# A nanobody against an Algoriphagus universal stress protein

Target, a universal stress protein from Algoriphagus: MYQKIALAIAFSPRIEALISETKRLVELFESELILIHVGKKTDELVQKLEGLVENAQLPKDRTKIIWKEGKPGKMILEACRDEKVDLLVAGALKMKVF

Starting nanobody, numbered sequentially along the chain: QVQLQESGGGLVQAGGSLRLSCAASGSIFGSGDMGWYRQAPGKQRELLASIDYYGGTDYADSVKDRFTISRDNAKNTVYLQINSLKPEDTAVYYCNSRDPDNFFDPEDYWGQGTQVTVSS

Backbone model:
Amino acid sequence: MYQKIALAIAFSPRIEALISETKRLVELFESELILIHVGKKTDELVQKLEGLVENAQLPKDRTKIIWKEGKPGKMILEACRDEKVDLLVAGALKMKVF
Amino acid sequence: QVQLQESGGGLVQAGGSLRLSCAASGSIFGSGDMGWYRQAPGKQRELLASIDYYGGTDYADSVKDRFTISRDNAKNTVYLQINSLKPEDTAVYYCNSRDPDNFFDPEDYWGQGTQVTVSS
């Protein structure tokens, strides 16, 4: 059903829980996963996000990371449109079906 | 609910320094991001510096070599060190908190502000 799932991600205390919840959806639907972060791309933050992906055992062959700069809501929707995302997870109780 | 209180403002001579503090109460890490803004009379509020939950910082170009943001999570406090002050830095300085996971309808929390006045 959901072939492409995106998770909008920020470096907050909830990041690991949100990754874990999204992983369950990715496994249930056998989806591709797109992680979207809006913010400056630095070597430190890239390393941190790649570590989170590895620690959560996300499917590397089906996981893509997108970095955007600008207003978070606008950039997240732009990335979802460009990648043809089916489902966006954007916080603990916030999902958007496309 | 986050409550923010700024302190450390005052009157200072050009070339001087101040350390502004922002004490947060309630759910300080509900947002994870903290920032300092200022607003001079007749001007729009401008972002000066931000610091994320993990200590990553960002600065406006106009202040990046004079201002330093830091945080002390044990004290629920964010600081702005403001050096080499100029009369143009005269403004009310505001602390801000934002939940970084609220991408589409962000709720900003603001302090009451602290006045910084720089005499020439």

All structures and outcomes here are computed predictions, and no binding has been measured.

## CDR3 and the loops beside it

Problem: In round 1, what does F29Y/N102R/F104S do? The binder's Phe29 has no steady contact, Asn102 grazes target Lys94, and Phe104 rests on target Gly73, Ile76, Leu77 and Leu88.

Solution: The variant is much less likely to bind, by the model, and has no reliable pose. Serine probably leaves a greasy surface uncovered, though the mutations are not separated.

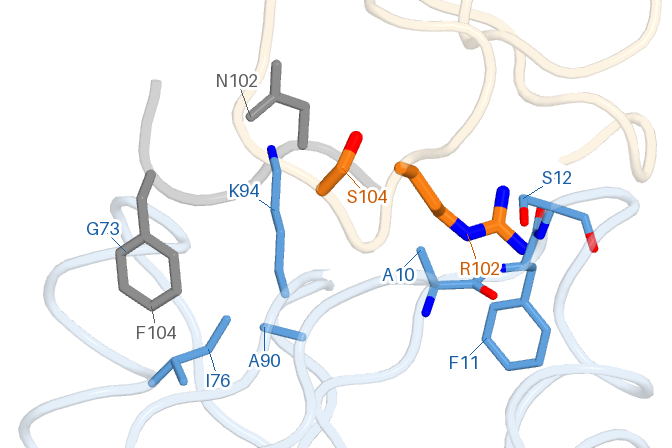
F104S and N102R on the earlier pose, near target Gly73, Ile76 and Lys94, with old side chains gray, new ones orange and target residues blue. Here and below, any dashes link polar atoms that lie close in one sampled model; a bond that most other predictions lack is treated as absent in the text.

Problem: Round 2 tries F29W/G30K/Y54N. Only Tyr54 was engaged, packing on target Phe11 and Ser12 and hydrogen-bonding to the latter's backbone. What follows?

Solution: The combination is predicted to be very harmful, leaving placement uncertain. Asparagine can hydrogen-bond but lacks a ring to lay against target Phe11, one plausible cause.

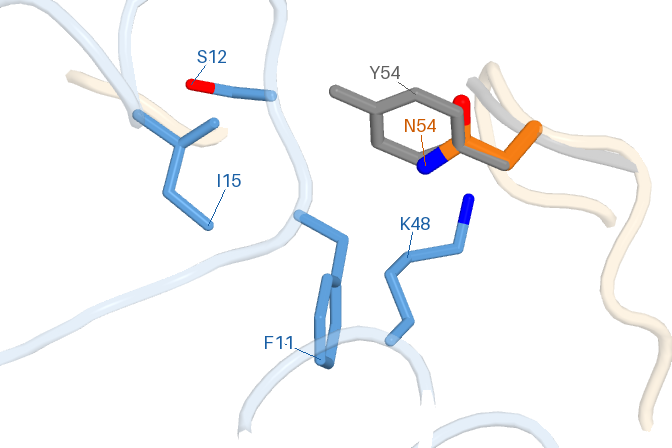
Y54N overlaid on the earlier pose, beside target Phe11 and Ser12.

Problem: How does G30S/Y54D/N102L fare in round 3, replacing an uninvolved glycine, the same tyrosine and the asparagine near target Lys94?

Solution: It is computed to be strongly unfavorable, with no dependable pose. Aspartate may be costly to bury against target Phe11, but the other mutations could contribute.

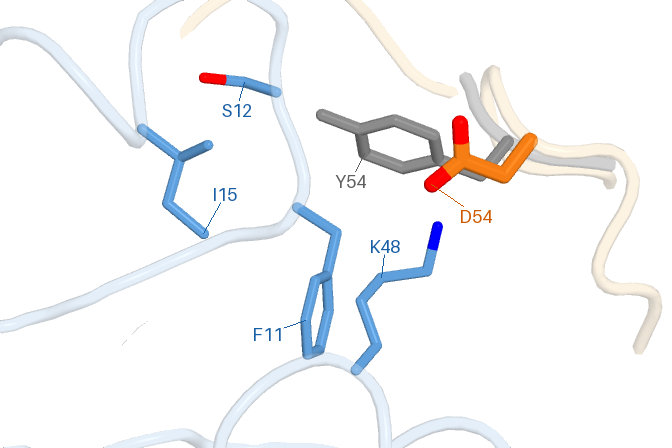
Y54D on the earlier pose, with target Phe11, Ser12 and Lys48.

## CDR2 and the target's Phe11 loop

Problem: Binder Gly56 has no lasting contact. What does G56S change in round 4?

Solution: It is predicted to be harmless but no help, so the start remains the incumbent, the best design so far. Ser56 brushes target Glu44 and Leu45, and binder Pro100 meets target Ala10, apparently too little to matter.

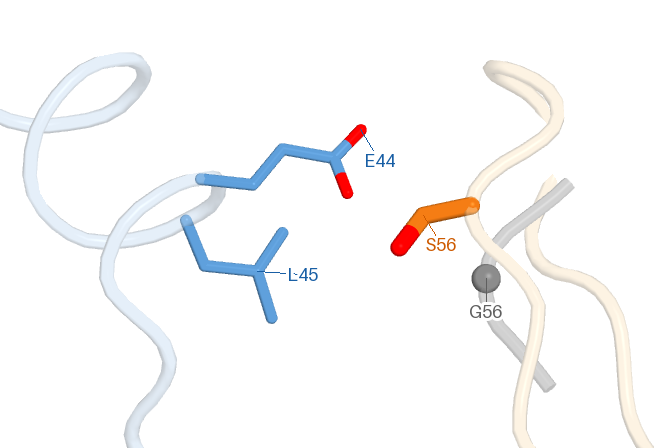
G56S next to target Glu44 and Leu45.

Problem: Binder Tyr53 lies against target Pro13. What happens with Y53K in round 5?

Solution: By the model, the nanobody becomes far less likely to bind, and its pose is unresolved. Aromatic faces stack well on proline, whereas a flexible lysine probably packs poorly and brings positive charge near target Arg14.

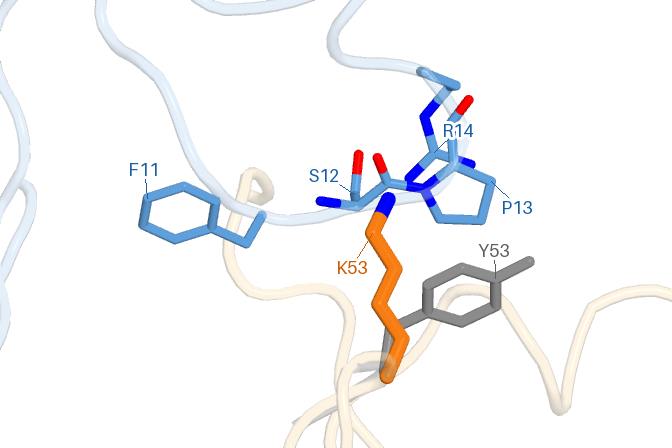
Y53K superimposed on the earlier pose, near target Pro13 and Arg14.

Problem: What comes of Y53F/D58Y/D101M in round 6? Tyr53 covers target Pro13, Asp58 skims target Lys40, and Asp101 hydrogen-bonds to target Ser12 while packing and forming a salt bridge with Arg14.

Solution: The set is computed to be highly unfavorable and yields no trustworthy pose. Methionine cannot replace the charge pairing of Asp101, a likely but unisolated cause.

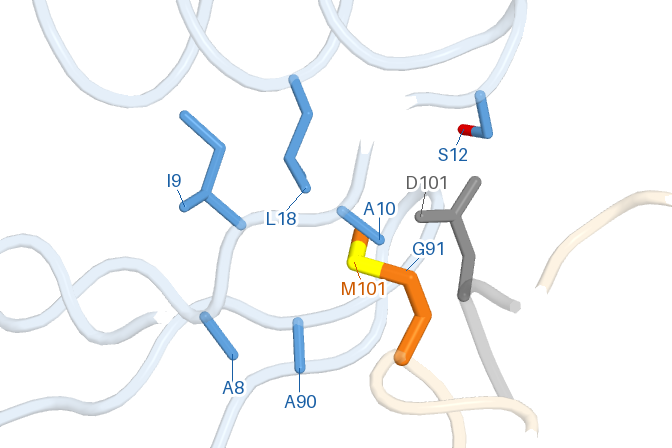
D101M among target Ala10, Ser12 and Leu18.

Problem: Round 7 tests F29Y/F103V/F104H. Phe29 is uninvolved and Phe104 covers the target's Ile76–Leu77 patch. Phe103 nestles among target Ala8, Ile9, Ala10, Pro72, Ile76 and Ala90, with a backbone-to-backbone hydrogen bond to Gly73. What is the effect?

Solution: It is predicted to be severely harmful, and the model cannot settle on a pose. Smaller valine and more polar histidine probably suit this hydrophobic surface poorly.

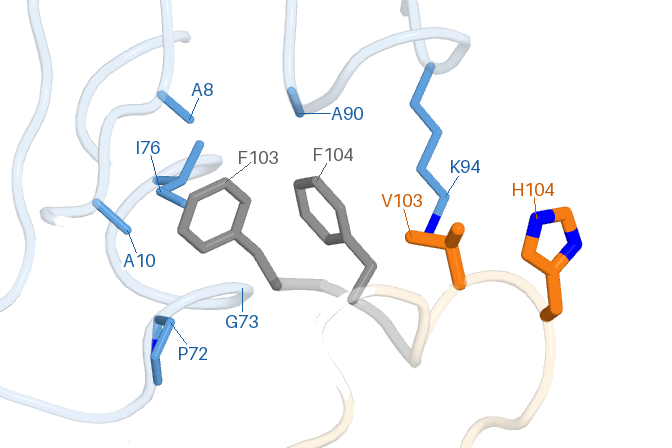
F103V and F104H on the earlier pose, near target Ala8, Pro72 and Ile76.

## CDR1 at the rim

Problem: Binder Gly30 makes no steady contact. What does G30R bring in round 8?

Solution: The variant is about as likely to bind as the incumbent, by the model, and is not kept. Arg30 only grazes target Pro13, and a new salt bridge from binder Asp52 to target Lys48 brings no evident benefit.

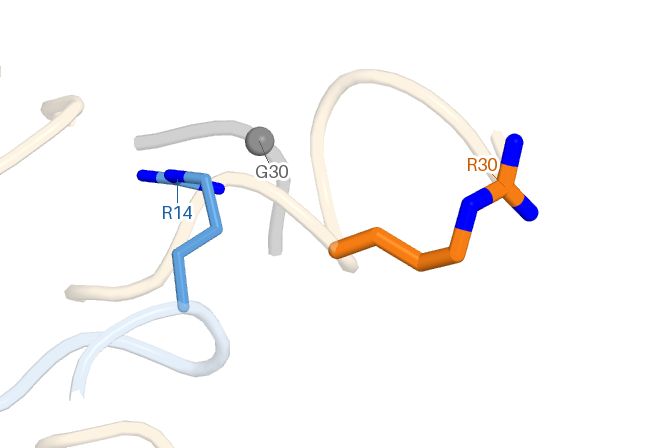
G30R with target Arg14.

Problem: Round 9 applies F29Y alone, where the phenylalanine has no regular target partner. Does it matter?

Solution: The mutation is computed to be neutral and is left behind. Tyr29 also stays off the target, although binder Pro100 picks up target Ala10. This suggests that the other mutations caused the losses in rounds 1 and 7.

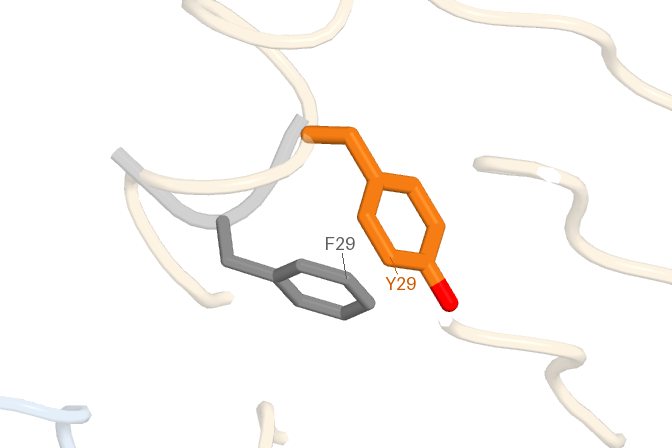
F29Y, with no target residue near enough to draw.

## CDR2 and CDR3 along the hydrophobic face

Problem: How does Y54F/G56S/T57A compare in round 10? Tyr54 packs on target Phe11 and Ser12 and bonds to the Ser12 backbone, while Gly56 and Thr57 lack steady contacts.

Solution: The trio is predicted to be helpful and becomes the incumbent. Phe54 keeps the packing without the hydrogen bond, suggesting that the ring matters more than the hydroxyl. Ser56 skims target Glu44, Leu45 and Lys48, Ala57 stays clear, and binder Asp101 stops packing on target Arg14. G56S alone was neutral, but the contacts do not explain the gain.

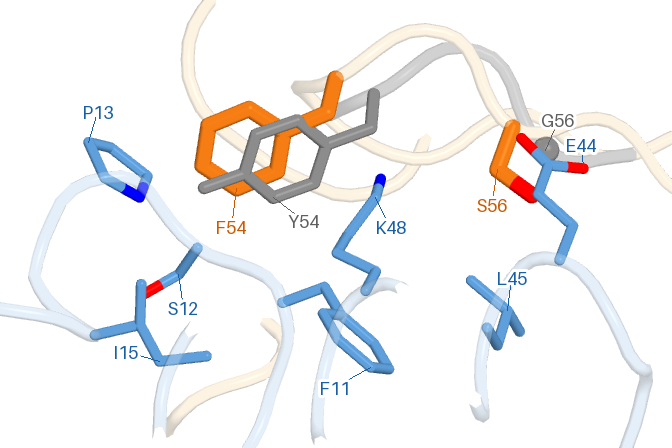
Y54F and G56S near target Phe11, Ser12, Glu44 and Leu45.

Problem: Binder Phe103 fills the hollow lined by target Ala8, Ala10, Pro72 and Ile76. What does F103S do in round 11?

Solution: This single mutation is computed to be very unfavorable, with no convincing pose. Serine could still make the backbone bond to target Gly73, so lost hydrophobic bulk is the likely reason.

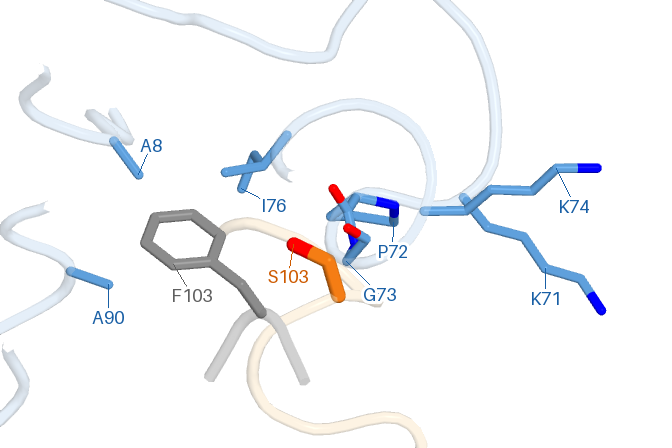
F103S overlaid on the earlier pose, amid target Ala8, Pro72 and Ile76.

Problem: Round 12 introduces S31D/Y53W/F54T. Ser31 brushes target Pro13, Tyr53 packs on it, and Phe54 lies on target Phe11 and Ser12. What results?

Solution: The model finds this variant much less likely to bind and cannot place it reliably. Threonine removes a ring and tryptophan may crowd the target loop, but neither is tested alone.

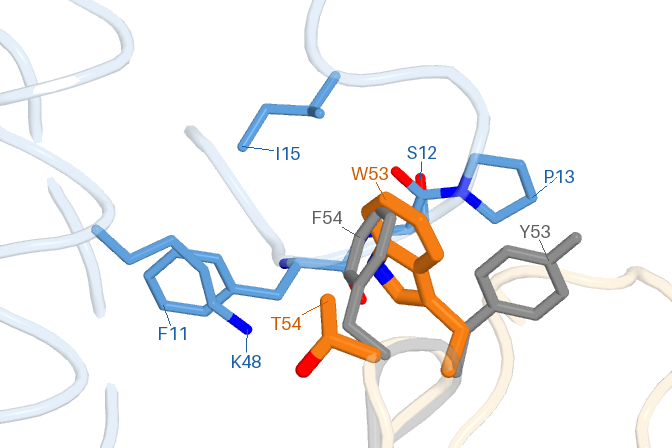
Y53W and F54T on the earlier pose, by target Phe11, Ser12 and Pro13.

Problem: Binder Asp52 makes only glancing contact with target Phe11 and Leu45. What about D52M in round 13?

Solution: The mutation is computed to be favorable and joins the incumbent. Met52 packs against both residues, and binder Phe54 adds contacts with target Pro13 and Lys48. A pliable, nonpolar side chain probably suits these greasy neighbors better than a carboxylate, which prefers water.

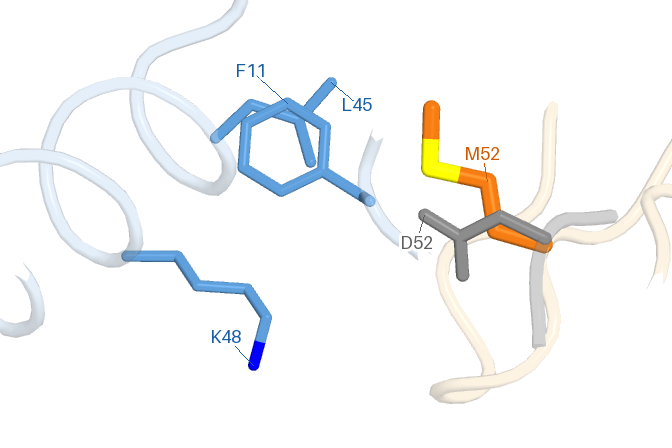
D52M with target Phe11, Leu45 and Lys48.

Problem: What does F54K/D58T/F104L do in round 14? Phe54 touches target Phe11, Ser12, Pro13 and Lys48, Asp58 now forms a salt bridge with target Lys40, and Phe104 covers target Gly73, Leu77 and Leu88.

Solution: Together they are predicted to be very harmful, and the pose becomes uncertain. Removing both rings and a charge pair while putting lysine near target Lys48 offers several possible causes.

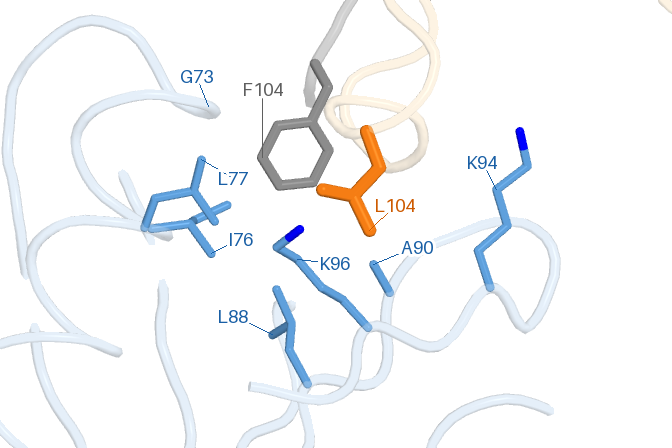
F104L near target Gly73, Ile76, Leu77 and Leu88.

Problem: Binder Asp101 hydrogen-bonds to target Ser12 and pairs with Arg14. How does D101F fare in round 15?

Solution: Binding becomes far less likely, by the model, with no credible pose. Phenylalanine can make neither polar interaction, so this spot appears to need more than nonpolar bulk.

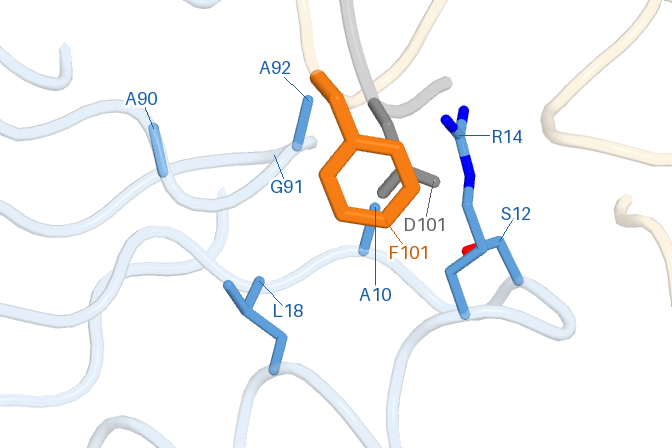
D101F beside target Ala10, Ser12 and Arg14.

Problem: Round 16 makes G32Y/S56Y/E107Q. Gly32 and Glu107 have no steady partners, while Ser56 now hydrogen-bonds to target Glu44. What is the outcome?

Solution: The variant is more likely to bind, by the model, and takes over as incumbent. Tyr56 packs on target Glu44 and Leu45 and hydrogen-bonds to Thr42, while Tyr32 and Gln107 stay off the target. Binder Tyr53 spreads onto target Phe11 and Ser12, as Phe54 leaves Ser12 and Pro13 and binder Pro100 leaves target Ala10. The longer reach of Tyr56 may explain the gain, though no variant isolates it.

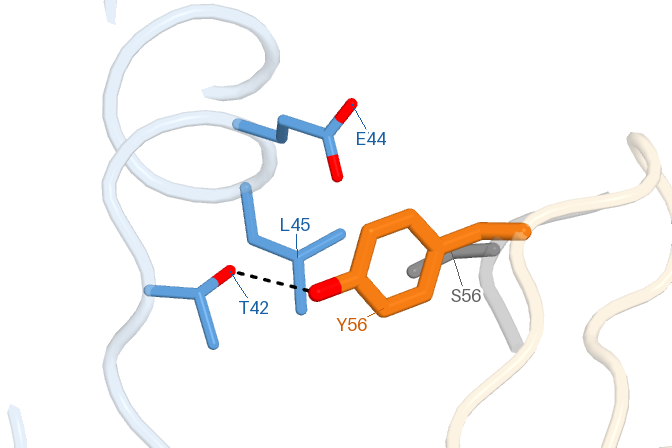
S56Y against target Thr42, Glu44 and Leu45.

## The paired phenylalanines of CDR3

Problem: Binder Phe104 rests on target Gly73 and Leu77. What does F104L do by itself in round 17?

Solution: It is predicted to be harmful. Leu104 only brushes target Pro72, Gly73, Ile76 and Ala90. Binder Pro100 gains target Ser12, but Phe103 loses its backbone bond to target Gly73. The ring's shape may help seat the loop in a way that hydrophobicity alone cannot.

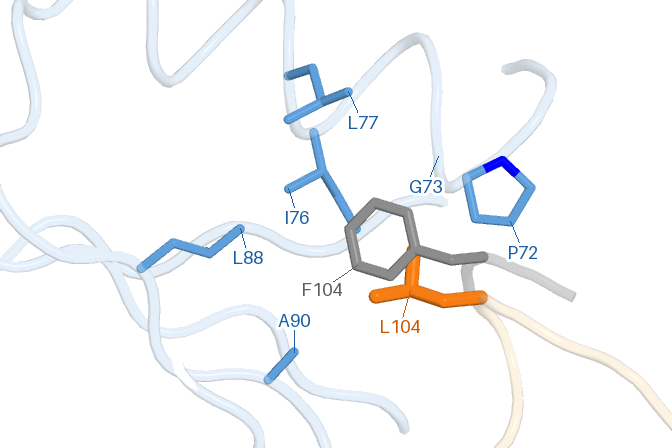
F104L among target Pro72, Gly73, Ile76 and Leu77.

Problem: What follows from S31P/D101Q/F103V in round 18? Ser31 packs on target Pro13, Asp101 binds target Ser12 and Arg14, and Phe103 occupies its hollow.

Solution: The combination is computed to be strongly unfavorable. Pro31 keeps target Pro13, but Gln101 merely packs on Ser12, with no hydrogen bond or salt bridge. Val103 retains only target Pro72 and Ile76 and loses the backbone bond, while binder Phe104 gains target Ala90. Lost charge pairing and an underfilled hollow probably both contribute.

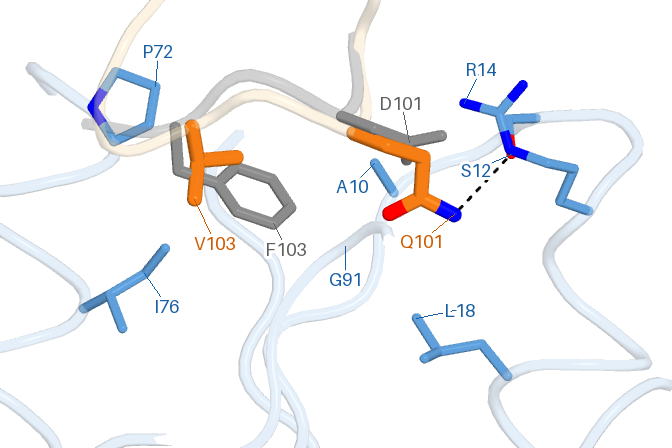
F103V and D101Q near target Ser12, Arg14, Pro72 and Ile76.

Problem: Round 19 tries Y53K/F54Y/F104Y. Tyr53 spans target Phe11 to Pro13, Phe54 touches target Phe11 and Lys48, and Phe104 lies on target Gly73 and Leu77. How does it compare?

Solution: The set is predicted to be highly harmful and lacks a reliable pose. Y53K alone did comparable damage in round 5, so the added hydroxyls cannot be judged.

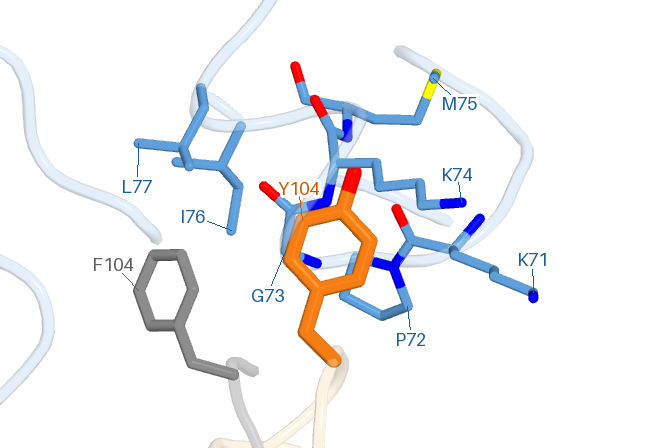
F104Y on the earlier pose, beside target Gly73, Ile76 and Leu77.

## The whole interface

The best design comes from round 16 and carries G32Y/D52M/Y54F/S56Y/T57A/E107Q relative to the original sequence, except that position 56 began as glycine and passed through serine. By the model, it is far more likely to bind than the start, and its interface is confidently placed.

Its sequence: QVQLQESGGGLVQAGGSLRLSCAASGSIFGSYDMGWYRQAPGKQRELLASIMYFGYADYADSVKDRFTISRDNAKNTVYLQINSLKPEDTAVYYCNSRDPDNFFDPQDYWGQGTQVTVSS

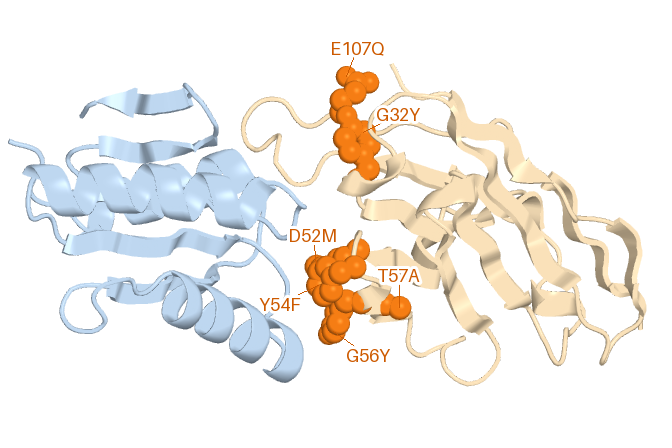
The final complex, with the target pale blue, the binder pale orange and side chains that differ from the start as orange spheres.

In CDR3, the predictions favor Phe103 filling the target's hollow around Ala8, Ala10, Pro72 and Ile76, with Phe104 alongside on target Gly73 and Leu77. They also favor acidic side chains facing target Arg14: Asp101, which also bonds to target Ser12, and Asp99, which was never varied.

In CDR2, they favor rings at 53 and 54 over the target's Phe11–Pro13 loop and a nonpolar methionine at 52 against target Phe11 and Leu45. Tyr56 reaching target Thr42, Glu44 and Leu45, and Asp58 pairing with target Lys40, complete this side, although neither is tested alone. In CDR1, Ser31 touches target Pro13, while single mutations at 29 and 30 make little predicted difference.

The predictions argue against shrinking either CDR3 phenylalanine, removing the charge at 101 or putting lysine at 53. Less directly, they also disfavor replacing the ring at 54 with a polar or charged side chain.